Recognizing a mixed surface on ribosomal protein uL22c with a helical minibinder

A surface that mixes oily and charged groups poses a double problem: a partner must cover the hydrocarbon without stranding the charges away from water. The site considered here, on the large ribosomal subunit protein uL22c of Cryptomeria japonica, sets two phenylalanines and several other nonpolar side chains among acidic residues, largely on loops. All structures and binding outcomes described here are computed, not measured.

The target sequence is: MNRASTRKIRAVAKHVRMSSNKARRVAHQLRGCTYMEALSILNWMPHRACYPILKVLRSAAANAYHNMGIDKGFLFVLMAEVNEGPIFKRFRPRARGRGYPIQKPTCHISITLEDVTDSNSIMVKK

The starting binder, of 64 residues, is: SQREMYVRLANLFKEFERRGITSEGEMRRGFEAFLRRYRRQITPFMRRNFYDMFKRHVARVAAQ

The binder meets the target with its first and third helices. Each round makes one or two mutations in the current lead, the best binder so far, which is initially the starting design.

Round 1 makes R3K in helix 1, where the arginine lies against target F76 and V116 and forms a salt bridge with E114. Against the current lead, the variant roughly ties on predicted affinity and is not kept. Lysine preserves all these contacts, suggesting that either long, positive side chain serves.

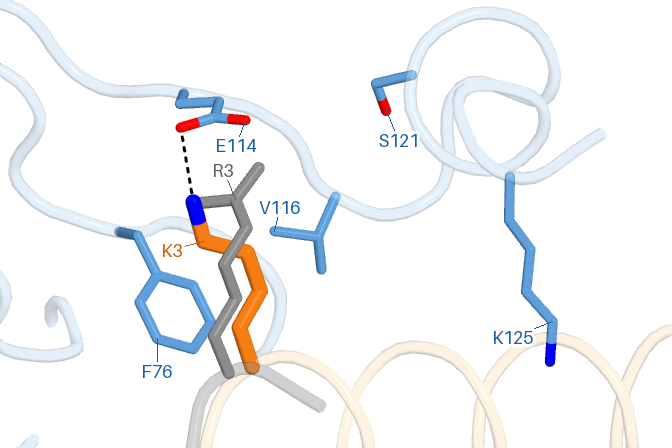
R3K is shown with the old side chain in gray, the new one in orange, and target residues including F76, E114 and V116 in blue. The close-ups each come from a single predicted structure, whose polar contacts are dashed; the text goes by what most predictions agree on, which may be fewer bonds.

Round 2 concerns M53W in helix 3, replacing a methionine that rests on target G73 and F74. It badly hurts predicted binding. The variant cannot be placed reliably on the target; the rigid indole is probably too large to fit against this loop.

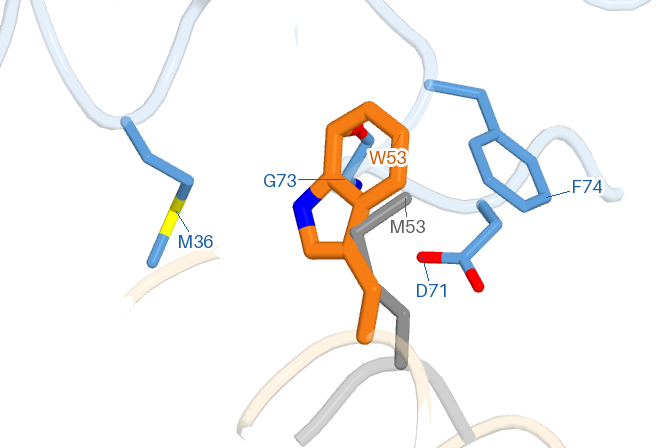
M53W is shown with target M36, D71, G73 and F74.

Round 3 tries K14L in helix 1. The lysine hydrogen-bonds to the backbone of target T117 and touches I122. If this mutation goes ahead, the current lead is expected to remain the better binder. No dependable bound structure emerges, but leucine's side chain cannot donate a hydrogen bond, which may explain the loss.

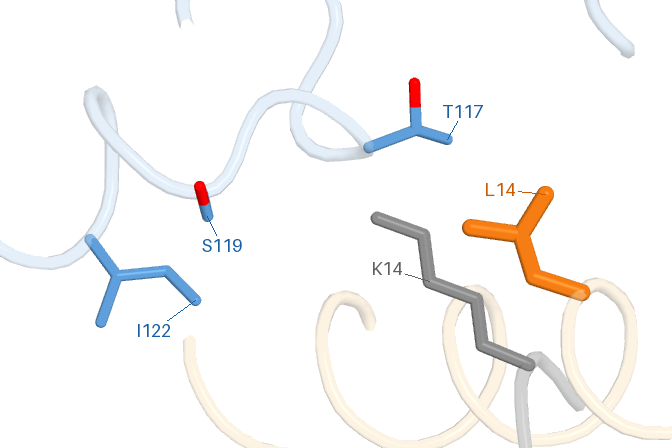
K14L is shown with target T117, S119 and I122.

In round 4, L9I+F45H alters a helix 1 leucine on target F74 and a helix 3 phenylalanine on target M36 and E37. Assuming the binder acquires both, the modelled complex is less stable. Its geometry is uncertain, and the cost cannot be assigned to either the shifted branch or the more polar ring.

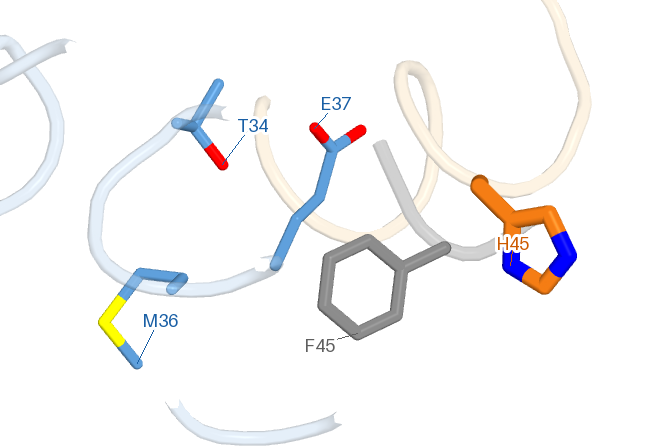
F45H is shown with target T34, M36 and E37.

Round 5 makes A10V in helix 1, where alanine sits against target F74 and T117. With it applied, predicted binding is greatly reduced, and no convincing arrangement is found. The helix likely approaches so closely here that two extra methyl groups have nowhere to go.

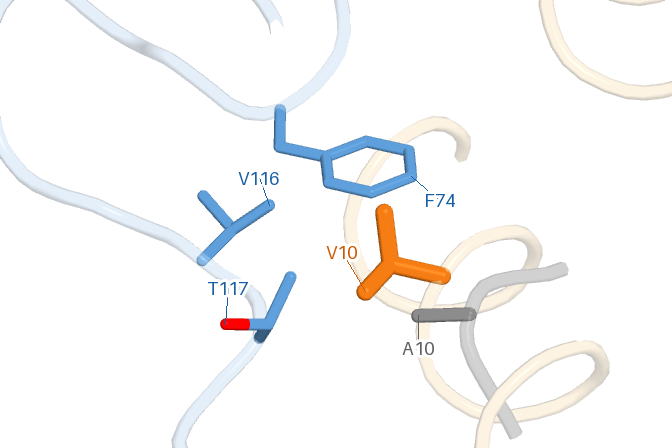
A10V is shown with target F74, V116 and T117.

Round 6 brings Q2S+F45L. Binder Q2, near the start of helix 1, touches target T34 and F76 and hydrogen-bonds to E37, while binder F45 covers target M36 and E37. If we introduce the pair, we see looser binding in the model. Serine only grazes the glutamine's partners, and leucine finds no lasting contact. Lost reach is a plausible cause, though this round does not separate the two mutations.

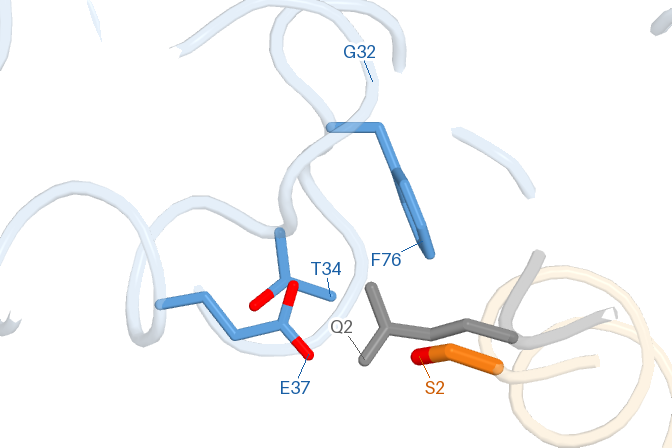
Q2S is shown with target G32, T34, E37 and F76.

Round 7 tries M53L, at the methionine lying on target G73 and F74. The variant wins slightly on predicted affinity and becomes the current lead. Leucine touches the same residues, so the contacts alone do not explain the gain. It may fill a similar space with less flexibility to lose on binding.

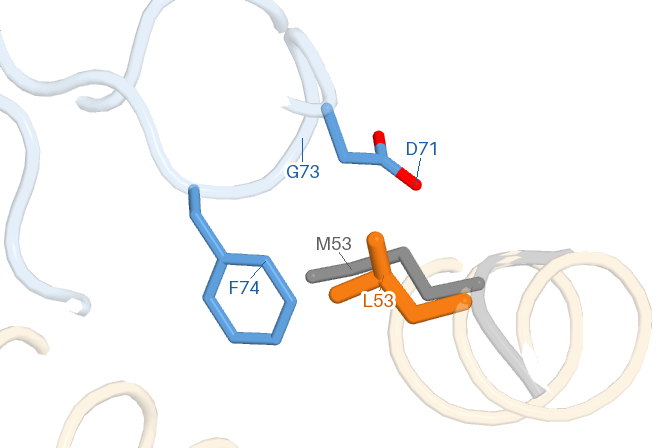
M53L is shown with target D71, G73 and F74.

Round 8 turns to F13I in helix 1, where the ring meets target F74. It hurts predicted binding a little. Isoleucine still reaches F74, but binder K14 loses its hydrogen bond to target T117, binder R60 loses its salt bridge to target D71, and the binder's R3 nears the target's own R3. Branching close to the backbone may nudge the whole binder out of position.

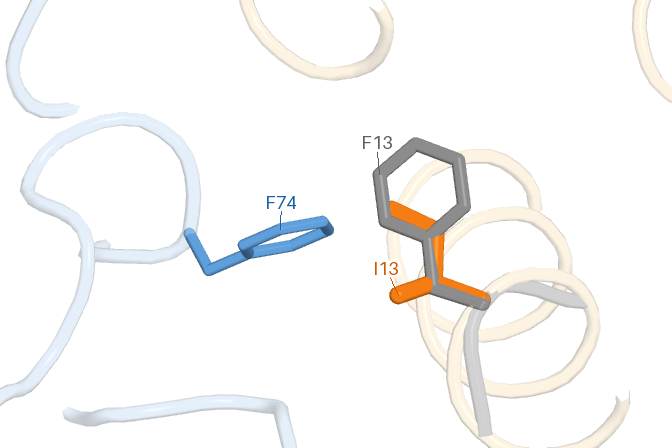
F13I is shown with target F74, the old binder laid onto the new pose.

Round 9 makes F45S, removing a ring that in the current lead touches target E37. If it goes ahead, the lead is about matched in predicted binding, so the lead stays. Serine makes no persistent contact, which suggests that the ring contributes little, although new contacts from binder N11 and K14 to target I122 could be compensating.

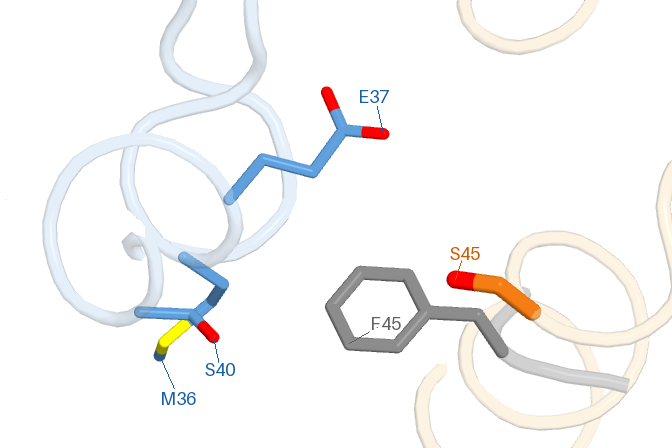
F45S is shown with target M36, E37 and S40.

In round 10, F13Q replaces the ring beside target F74 with an amide. Assuming the binder acquires it, the computed complex is about as stable as before, and the lead is unchanged. Glutamine also lies against F74, so an aromatic ring seems unnecessary here. The bridge from binder R60 to target D71 disappears without evident cost.

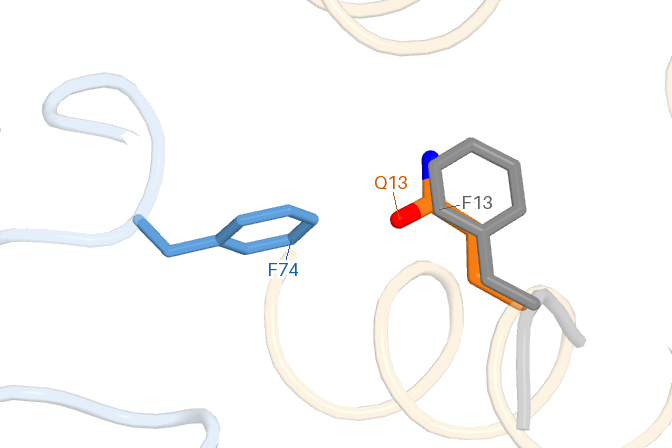
F13Q is shown with target F74.

Round 11 combines R3I+V7L in helix 1. Binder R3 pairs with target E114 and leans on F76 and V116, while binder V7 only brushes V116. With both applied, expected binding is sharply reduced, and the binder has no trustworthy placement. Isoleucine cannot keep the salt bridge that lysine preserved, a likely penalty, but crowding by the larger leucine may also matter.

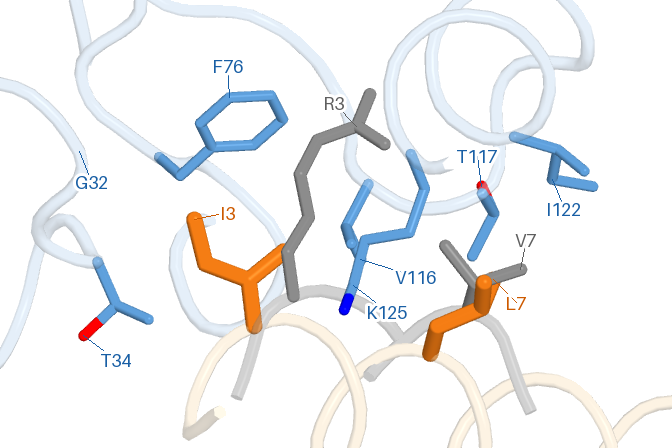
R3I+V7L is shown with target residues including F76, V116, T117 and I122.

Round 12 makes N11Q+Y51R. Binder N11, in helix 1, scarcely reaches target S119, and binder Y51, in helix 3, has no regular partner on the target. If we introduce both, we see tighter predicted binding, and the pair joins M53L in the current lead. Neither new residue holds a steady contact with the target, so the contacts leave the gain unexplained and neither mutation can take the credit alone.

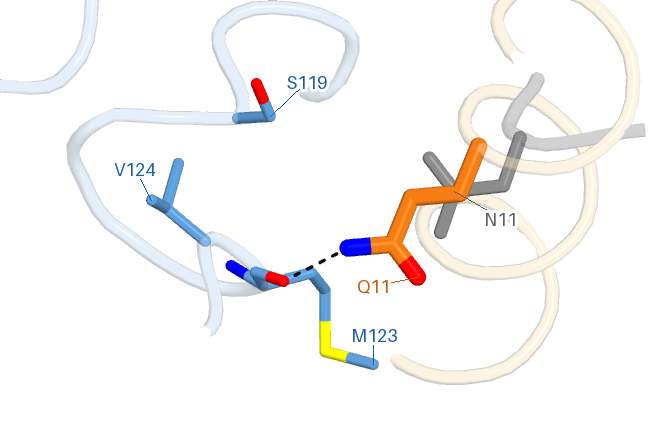
N11Q is shown with target S119, M123 and V124.

Round 13 tests Q11M+R56H. Binder Q11 has no settled contact, whereas R56, in helix 3, forms a salt bridge with target D71. Against the current lead, the variant loses on predicted affinity. Methionine reaches target I122 and histidine hydrogen-bonds to D71, but the salt bridge is gone, as is the bond from binder K14 to target T117. Those polar losses may outweigh the added packing.

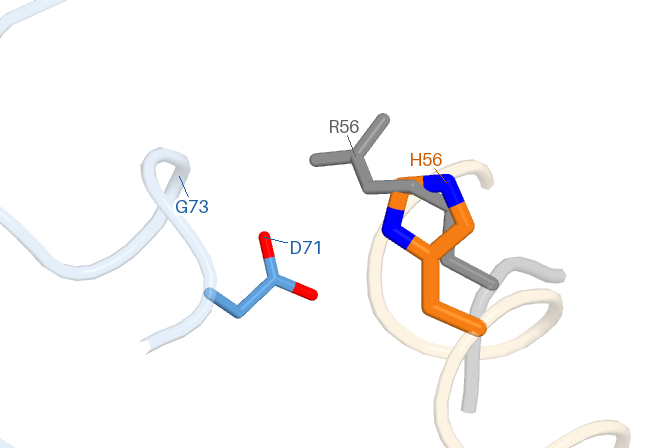
R56H is shown with target D71 and G73.

Round 14 considers N49S+D52E, at two helix 3 positions that do not consistently touch the target in the current lead. The pair hurts predicted binding. Neither replacement engages the target, yet binder K14 again loses its hydrogen bond, and binder R8 approaches the like-charged target K126. The effect may be indirect, and its source is unresolved.

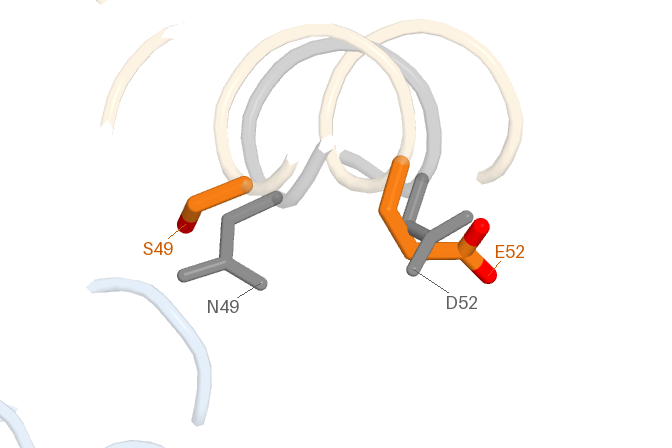
N49S+D52E is shown with no target residue close enough to be drawn.

Round 15 makes L53A, trimming the leucine on target G73 and F74. If it goes ahead, the prediction is that the current lead probably remains the better binder. Alanine keeps the F74 contact but loses G73. Together with the tryptophan result, this suggests a space suited to a medium-sized nonpolar side chain.

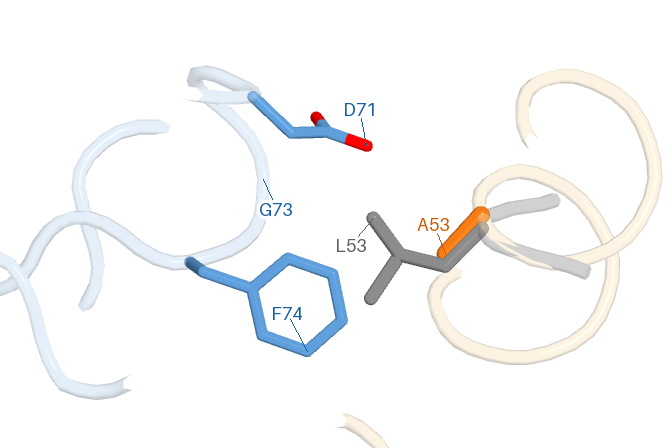
L53A is shown with target D71, G73 and F74.

In round 16, V7Y+Q11I changes a valine that lightly touches target V116 and I122 and a glutamine with no fixed partner. Assuming the binder acquires both, the modelled complex is far less stable. Yet tyrosine hydrogen-bonds to the target backbone from S121 through V124 and packs along that stretch, while isoleucine meets target K125. Binder K14, meanwhile, loses its bond to target T117. Accommodating the new side chains may force the target's tail into a costly arrangement, a reminder that more contacts need not mean a better fit.

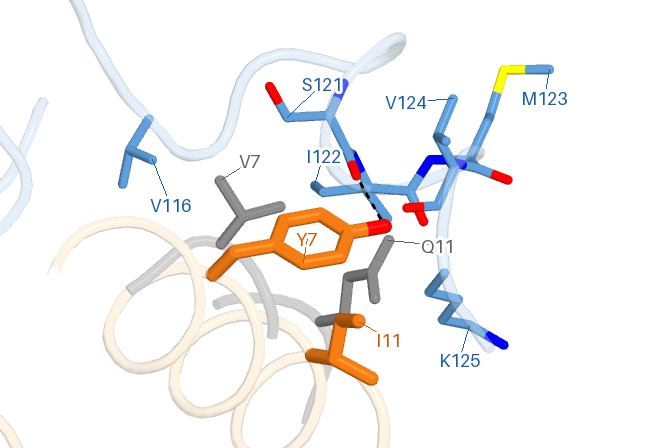
V7Y+Q11I is shown with target V116 and S121 through K125.

Round 17 makes N49E in helix 3. The asparagine touches target M36 in the starting design but has no stable contact in the current lead. If we introduce the mutation, we see tighter computed binding, and it is carried forward. Glutamate lies against M36, with no salt bridge evident. Its longer chain may offer methylene groups to the methionine, a reading consistent with serine's failure to make contact from this position.

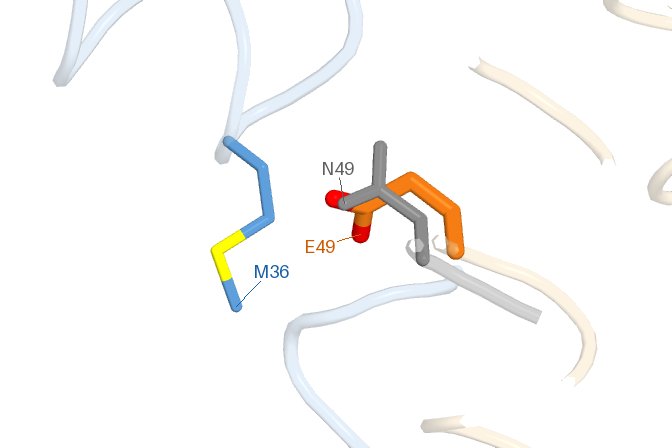
N49E is shown with target M36.

The best design overall carries N11Q+N49E+Y51R+M53L and is predicted to bind far better than the start. Its modelled interface, in which binder Q11 now touches target I122 and V124, is moderately confident.

Its sequence is: SQREMYVRLAQLFKEFERRGITSEGEMRRGFEAFLRRYRRQITPFMRREFRDLFKRHVARVAAQ

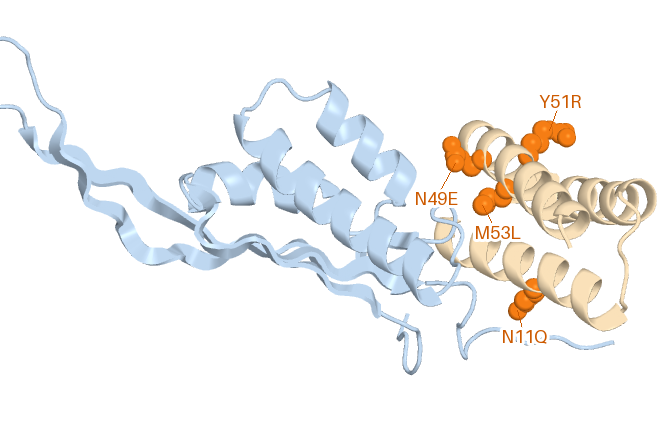
The whole final complex is shown with the target in pale blue, the binder in pale orange, and the side chains that differ from the start as orange spheres.

For this target, the predictions favor a closely fitted cover over its F74 and F76, bordered by polar contacts. Binder Y6, L9, A10, F13 and L53 supply the cover, although Y6 is never varied and L9 changes only in a pair. Size appears most critical at position 10, where alanine is much preferred to valine, and at position 53, where leucine edges out methionine, alanine is probably too small and tryptophan fares far worse. Position 13 accepts phenylalanine or glutamine, and position 45 can give up its ring.

Around the border, the favored binders keep a positive residue at position 3 for target E114 and a lysine at 14 for the backbone of target T117. Glutamate is favored at 49, beside target M36. Paired mutations give less direct support for glutamine at 2 facing target E37, arginine at 56 facing target D71, and the binder combination of Q11 with R51. The salt bridge from binder R60 appears dispensable. The predictions argue against adding bulk at positions 10 and 53, against trading polar contacts for hydrocarbon and, more tentatively, against enlarging position 7 toward the target's tail.